An ANTAR domain-containing protein from Streptomyces posed a problem of mixed chemistry. Its helical face combined small and hydrophobic residues with a scattering of arginines, so a partner had to cover nonpolar surface while living alongside charged groups. The binder was a helical minibinder of 93 residues. Every structure and outcome described here was computed, and none was measured.

Target sequence: MPAHTSMRPGPAIRAICRAIGIIVTLAGLRAEDSRDVLREISQHTDIKMRHVSEPIVPWAQAGHLASEVRHKLERSMATRAPLRPEPG

Starting binder: QKLFDFGLKLFTKIRRKYRKDPKKPKGNTKEIRKKFVDLVLKIGDMFYEAIEKYFEKNGIDGDEDEDKILEAMYKMDEEEFSDEIEELLKLVQ

A model of the two together, with the target as the first chain:
């Protein structure tokens, strides 16, 4: 390990932070809710959080995301929307 | 705390800019989306680098631990990143 280079904890932190930022921005969710979106998809697909997070960047850039994953993403974000109008 | 609150303000400004512009209903939607996402990724990278530094300084092993990542966001002081934050604010204008 080079003495000048900080130890990198790995690409998972980068992928997750980027994905959280995108979801916070696009859906208006808090960071905790955005993490929960990623965690929910991860659990339903049996794919690790890092690998769920990685395709969020190209989806944000160009709309490239497998339809079934995109549907889960959109549904999870809608379920966690921060505002719910109070009934009457 | 302060860094997390500031991050929300930046993301809100970016979202407002992305939502934009009812007078440009088409044309550059892909270009606007790309610039919008690029700004979001710069902020995300800022948080990633800050968290790496925080973990290293404090001896925290947080790889793939999103709970520790979020906790660090609440604990880090935004003054450590004021130069980067000011630069990003100008880009979001």
């Amino acid at each position: 390990m080079p003495a000048h280079t900080s130890m990198r904890p790995g690409p998972a932190i980068r992928a997750i932070c980027r994905a959280i930022g995108i979801i916070v921005t696009l859906a208006g969710l808090r960071a905790e809710d955005s993490r929960d979106v990623l965690r929910e998809i991860s659990q339903h697909t049996d794919i690790k959080m890092r690998h769920v997070s990685e395709p969020i960047v190209p989806w944000a850039q160009a709309g490239h995301l497998a339809s079934e994953v995109r549907h889960k993403l959109e549904r999870s974000m809608a379920t966690r929307a921060p505002l719910r109008p109070e009934p009457g | 705390q302060k860094l997390f609150d500031f991050g929300l303000k930046l993301f809100t400004k970016i979202r407002r800019k992305y939502r934009k512009d009812p007078k440009k209903p088409k044309g550059n939607t892909k270009e606007i989306r790309k610039k919008f996402v690029d700004l979001v990724l710069k902020i995300g990278d800022m948080f990633y680098e800050a968290i790496e530094k925080y973990f290293e300084k404090n001896g925290i092993d947080g790889d793939e631990d999103e709970d520790k990542i979020l906790e660090a966001m609440y604990k880090m002081d935004e003054e450590e990143f004021s130069d980067e934050i000011e630069e990003l604010l100008k880009l979001v204008q």

In the starting model, the binder's second helix lay along the target from Ile13 to Thr25 and also reached Ala60, with the first and third helices adding contacts alongside. Each candidate was a single mutation of the template, meaning the best design up to that point.

## Candidate 1: Leu41 to arginine

The variant with arginine in place of Leu41 was predicted to lose affinity. From the second helix, leucine had packed against the target's Arg18, Ile22 and Val57, whereas the variant could not be docked with any confidence. A positive charge was probably a poor fit among nonpolar side chains and beside another arginine. Leucine stayed.

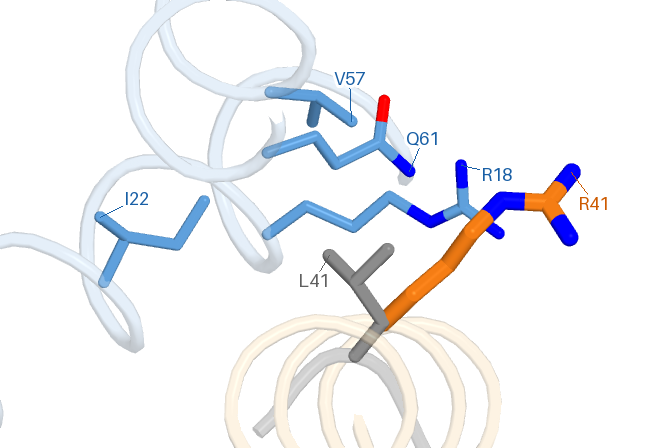
Arginine (orange) in place of Leu41 (gray), with the variant overlaid on the earlier pose beside target Arg18, Ile22, Val57 and Gln61 (blue). Only one of the repeated predictions is pictured each time, with dashes for its possible hydrogen bonds; the discussion ignores those that don't recur across predictions.

## Candidate 2: Arg33 to leucine

Relative to the template, leucine in place of Arg33 seemed to disfavor the modelled complex. This second-helix arginine had rested on the target's Ala60 and hydrogen-bonded to the backbone of Trp59 and Ala60. Leucine's side chain cannot donate such bonds, which may explain why no reliable binding arrangement emerged. The mutation was dropped.

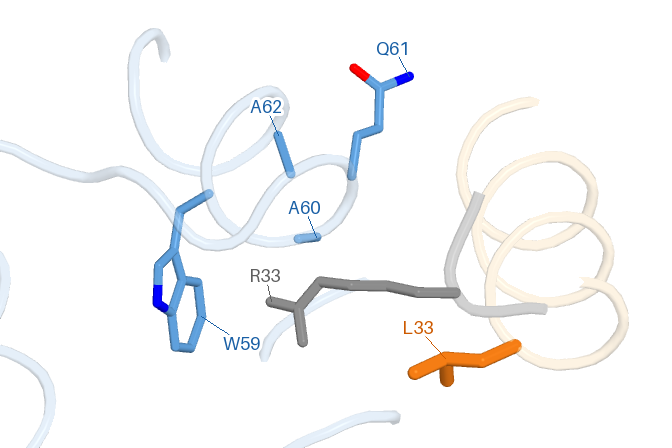
Leucine in place of Arg33, near target Trp59, Ala60, Gln61 and Ala62.

## Candidate 3: Tyr48 to serine

With serine in place of Tyr48, predicted affinity went up. Tyrosine, farther along the second helix, had lain against the target's Ile13, Arg14 and Cys17. Serine kept those neighbors and added Pro9, while the binder's Leu70 picked up target Met49. That a smaller residue lost no partners suggested that the ring had been holding the surfaces apart. This candidate became the template.

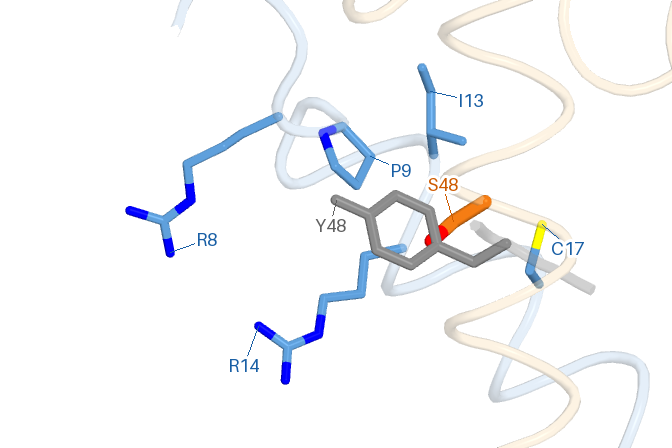
Serine in place of Tyr48, with target Pro9, Ile13, Arg14 and Cys17.

## Candidate 4: Lys30 to alanine

Alanine in place of Lys30 neither helped nor hurt computed binding. Neither side chain made a lasting contact from this second-helix position, so there was presumably little to lose. The binder's Asp5 came near the like-charged target Glu32 without evident cost. The template kept its lysine.

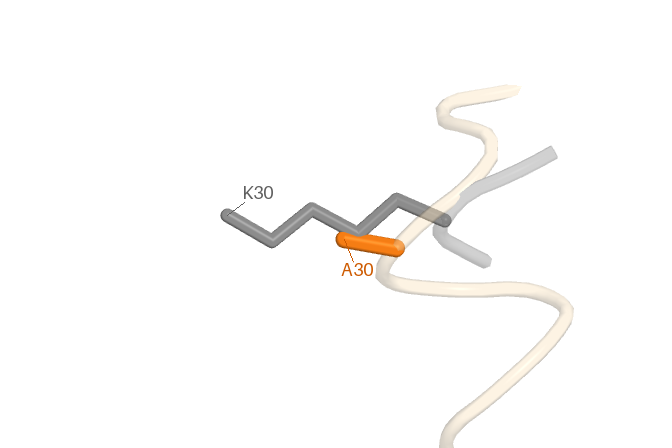
Alanine in place of Lys30, with no target residue near enough to be drawn.

## Candidate 5: Phe11 to methionine

No real effect on affinity was expected from methionine in place of Phe11. The first-helix ring had covered the target's Gly21, Val24 and Thr25, of which methionine retained only Thr25. A new hydrogen bond from the binder's Arg15 to the Thr25 backbone may have offset the lost packing. Phenylalanine was retained.

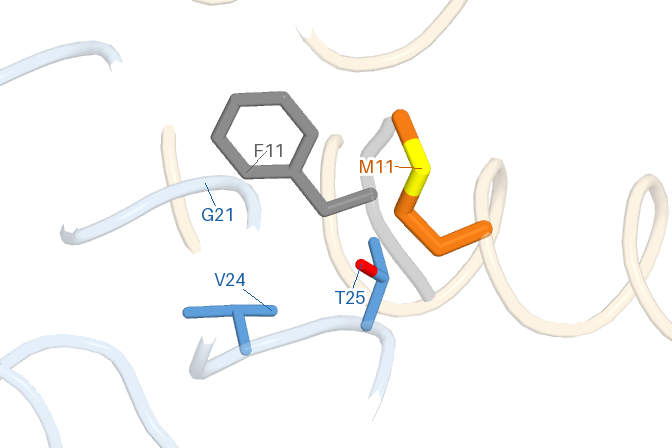
Methionine in place of Phe11, facing target Gly21, Val24 and Thr25.

## Candidate 6: Tyr74 to glutamine

Glutamine in place of Tyr74 was expected to leave affinity essentially intact. In the template, this third-helix tyrosine both leaned on and hydrogen-bonded to the target's Arg35. Glutamine found no regular partner, and the binder's Phe4 left target Ile20. The tyrosine's contacts thus appeared dispensable, though nothing was gained and the template stood.

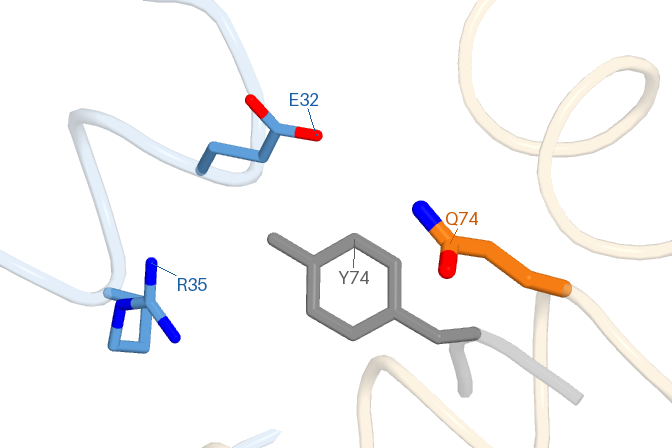
Glutamine in place of Tyr74, near target Glu32 and Arg35.

## Candidate 7: Arg33 to leucine, with Ser48

Leucine in place of Arg33, now on the Ser48 template, lowered predicted affinity. The hydrogen bond to the target's Ala60 backbone disappeared, leucine made no lasting contact of its own, and the binder's Ser48 slipped away from target Pro9. The same result on both backgrounds supported a role for arginine as a long-reaching donor, and it was kept.

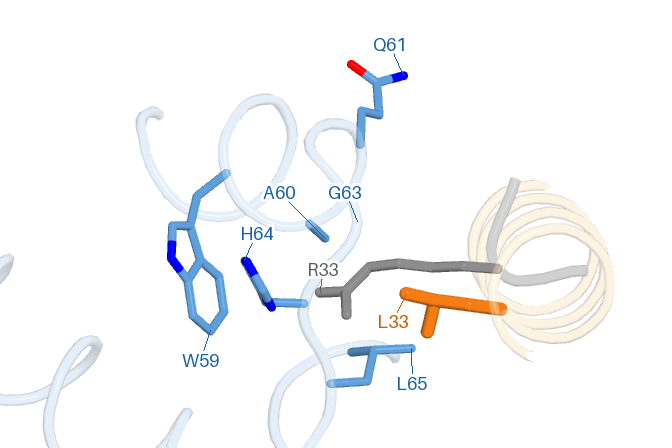
Leucine in place of Arg33, near target Trp59, Ala60, Gln61 and His64.

## Candidate 8: Arg16 to threonine

Threonine in place of Arg16 seemed to leave the modelled complex about as favorable as before. The first-helix arginine had only grazed Pro87 in the target's tail, and threonine lost even that. The binder's Arg15 again bonded to the target's Thr25 backbone. Position 16 looked peripheral, and the mutation was not adopted.

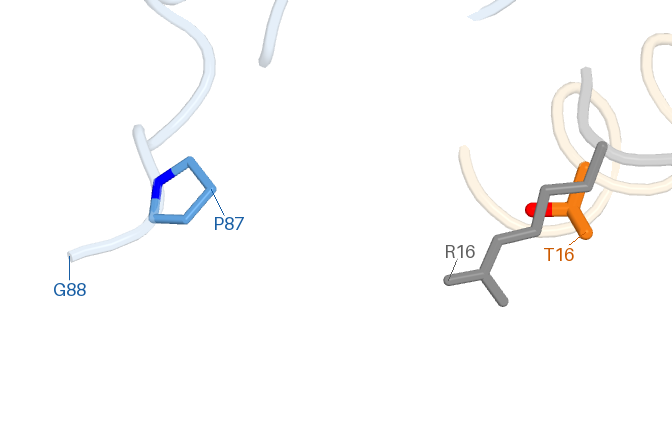
Threonine in place of Arg16, near target Pro87 and Gly88.

## Candidate 9: Ile69 to valine

Predicted affinity stayed about the same with valine in place of Ile69. Shortening this third-helix side chain gave up the target's Ala12 but preserved Ile13. The binder's Phe4 and Ser48 also lost target Ile20 and Pro9, respectively. A smaller branched hydrophobe was apparently sufficient, but isoleucine remained in the template.

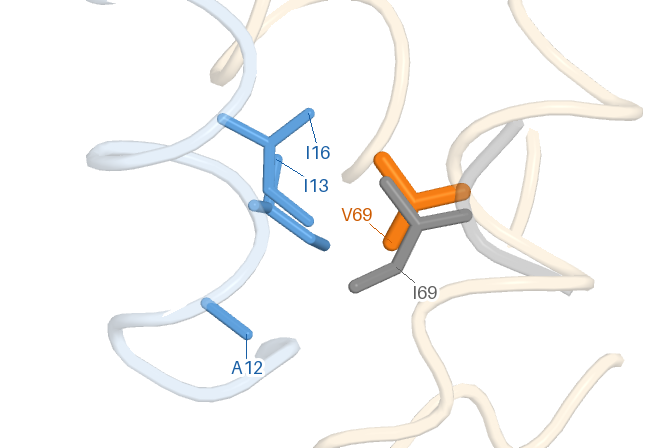
Valine in place of Ile69, beside target Ala12, Ile13 and Ile16.

## Candidate 10: Ser48 to aspartate

Aspartate in place of Ser48 hurt computed binding severely. Serine had nestled among the target's Pro9, Ile13, Arg14 and Cys17, but the variant had no dependable placement. Although Arg14 might look like a salt-bridge partner, the cost of burying a carboxylate against its nonpolar neighbors probably dominated. Even the bulky but neutral tyrosine had allowed docking. Serine stayed.

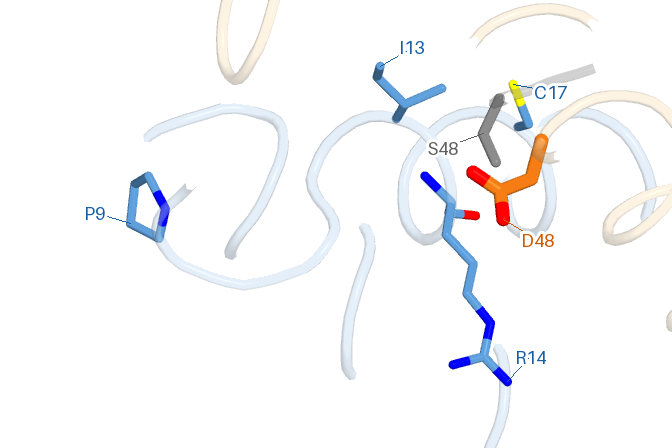
Aspartate in place of Ser48, among target Pro9, Ile13, Arg14 and Cys17.

## Candidate 11: Glu49 to threonine

For threonine in place of Glu49, the predicted effect on affinity was negligible. The second-helix glutamate had touched the target's Pro9, and threonine made no consistent contact. Neither the charge nor this brush with a target loop seemed to matter much, and the template was unchanged.

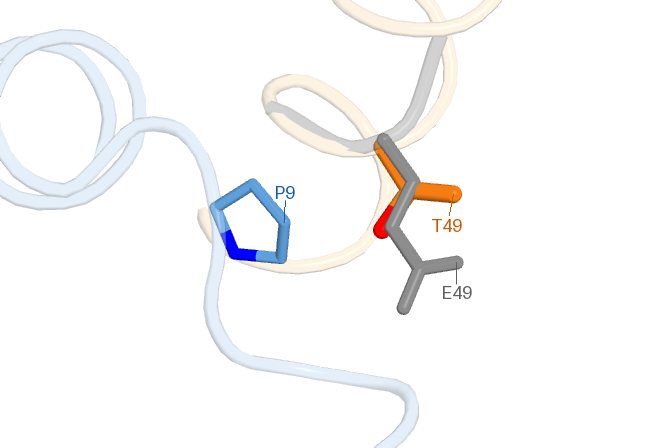
Threonine in place of Glu49, near target Pro9.

## Candidate 12: Leu8 to isoleucine

Isoleucine in place of Leu8 was expected to preserve affinity. From the first helix, leucine had only skimmed the target's Val24, Leu29 and Ala31, while isoleucine settled against Ala31. Rearranging the same nonpolar bulk apparently made little difference, so the mutation was not carried forward.

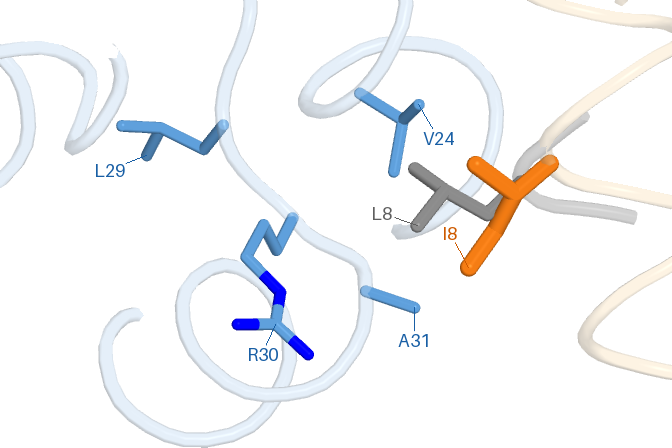
Isoleucine in place of Leu8, near target Val24, Leu29, Arg30 and Ala31.

## Candidate 13: Phe11 to glutamine

The variant with glutamine in place of Phe11 kept its predicted affinity. It traded packing on the target's Gly21, Val24 and Thr25 for hydrogen bonds to the backbone of Leu26 and Gly28. The binder's Phe4 moved from target Ile20 and Ala31 to Leu29 and Arg30, its Tyr74 bonded to Glu32, and its Glu66 lost a bond to the Met49 backbone. These exchanges seemed to balance and, as with methionine, the ring proved replaceable. The template still kept it.

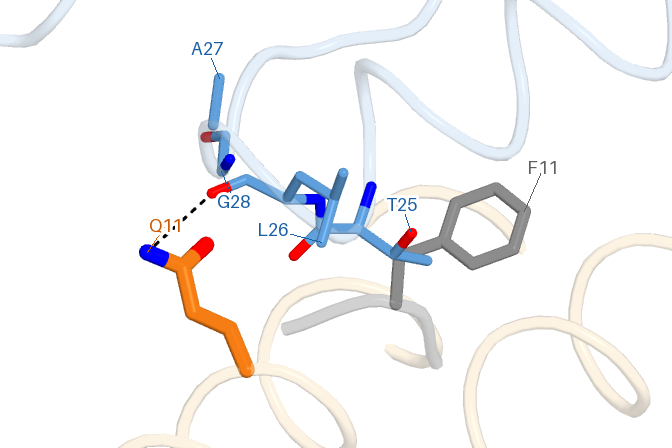
Glutamine in place of Phe11, with the old binder overlaid on the new pose near target Thr25, Leu26, Ala27 and Gly28.

## Candidate 14: Gly44 to aspartate

Relative to the template, aspartate in place of Gly44 strongly disfavored the predicted complex. Glycine, in the middle of the second helix, had made only glancing contact with the target's Cys17 and Arg18, yet the variant could not be placed convincingly. Glycine probably left room for the helices to approach, though this mutation could not separate crowding from buried charge. It was discarded.

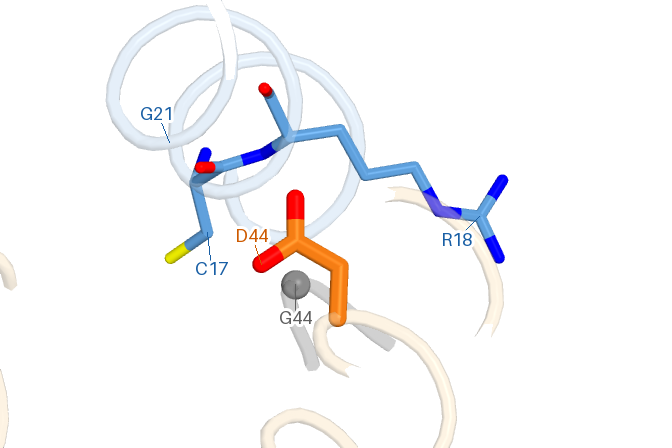
Aspartate in place of Gly44, opposite target Cys17, Arg18 and Gly21.

## Candidate 15: Leu8 to alanine

With alanine in place of Leu8, predicted affinity rose sharply. Of leucine's faint contacts with the target's Val24, Leu29 and Ala31, only the last survived. The gains lay elsewhere: the binder's Arg15 hydrogen-bonded to the backbone of target Thr25 and Leu26, and its Phe4 left Ile20 and reached Glu32. The binder's Met73 also released target Cys17.

Since isoleucine had been neutral, removing bulk probably let the first helix seat better. The Thr25 bond alone was an unlikely explanation, having also appeared in candidates that gained nothing. This became the template.

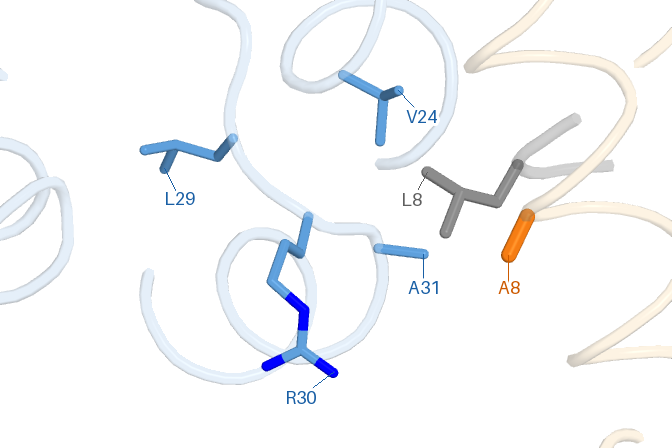
Alanine in place of Leu8, near target Val24, Leu29, Arg30 and Ala31.

## Candidate 16: Tyr74 to phenylalanine

Phenylalanine in place of Tyr74 greatly weakened computed binding. The ring lost its hydrogen bond to the target's Arg35, although it packed against Ala31, Glu32 and Arg35. The binder's Phe4 returned from target Glu32 to Ile20, its Met73 met Ile16 and Cys17, and its Val37 lost Leu26.

Glutamine had given up the Arg35 bond harmlessly on the earlier template, so that loss was not a sufficient explanation. A wholly nonpolar ring may have suited these charged neighbors poorly, or the Ala8 template may have been more sensitive. Tyrosine stayed.

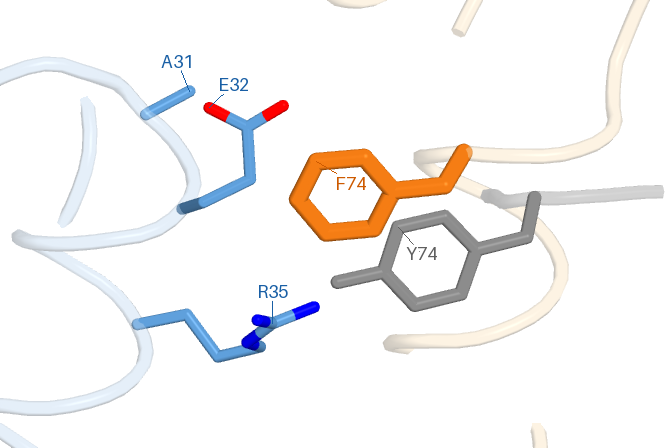
Phenylalanine in place of Tyr74, against target Ala31, Glu32 and Arg35.

## Candidate 17: Asp63 to methionine

The predicted effect of methionine in place of Asp63 was strongly detrimental. Both residues merely brushed the target's Ala12 and Ile13 from the loop before the third helix, so local contacts did not explain it. Farther away, the binder's Tyr18 and Val37 both lost target Leu26, and its Met73 regained Cys17. Aspartate may have supported the loop's shape, and it was retained.

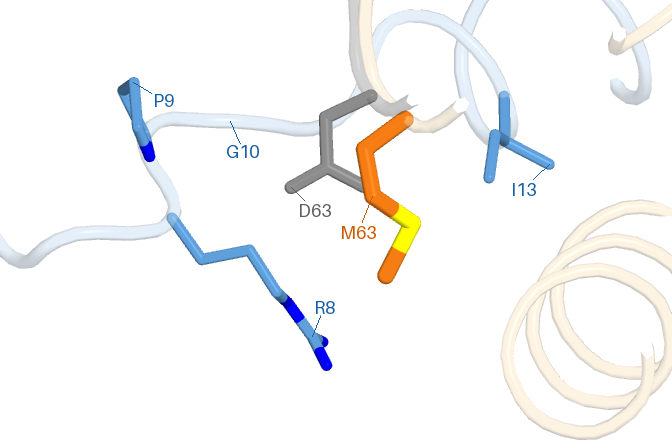
Methionine in place of Asp63, near target Arg8, Pro9, Gly10 and Ile13.

## What the target asked of a binder

The best design was candidate 15, carrying serine in place of Tyr48 and alanine in place of Leu8. It was predicted to bind far better than the starting design, with a confidently modelled interface.

Final binder: QKLFDFGAKLFTKIRRKYRKDPKKPKGNTKEIRKKFVDLVLKIGDMFSEAIEKYFEKNGIDGDEDEDKILEAMYKMDEEEFSDEIEELLKLVQ

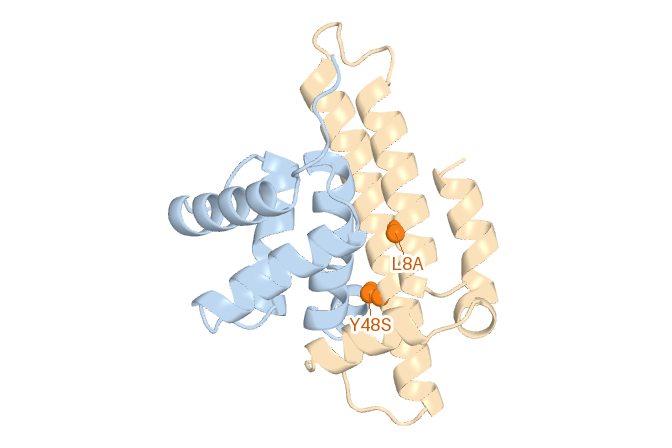
The final complex, with the target in pale blue, the binder in pale orange and the mutated side chains, Ala8 and Ser48, as orange spheres.

The predictions favored a closely seated second helix, with hydrophobic Leu41 against the target's Arg18, Ile22 and Val57, glycine at 44, a small neutral residue at 48, and Arg33 reaching the target's Ala60 backbone. The binder's Val37 and Val40 extended the nonpolar packing, and its Asp45 formed salt bridges with target Arg14 and Arg18, though these positions were never varied.

On the flanks, the models favored alanine at binder position 8, accompanied by Arg15 bonding to the target's Thr25 and Leu26 backbone. They also favored keeping Asp63 in the loop and a side chain with a polar group at 74. Positions 11, 16, 30, 49 and 69 tolerated the mutations tried.

The changes to avoid, by these predictions, were arginine at 41, aspartate at 44 or 48 despite the nearby target arginines, leucine at 33, methionine at 63 and phenylalanine at 74. Both predicted gains came from making a side chain smaller, suggesting that this surface rewarded a close fit more than added bulk.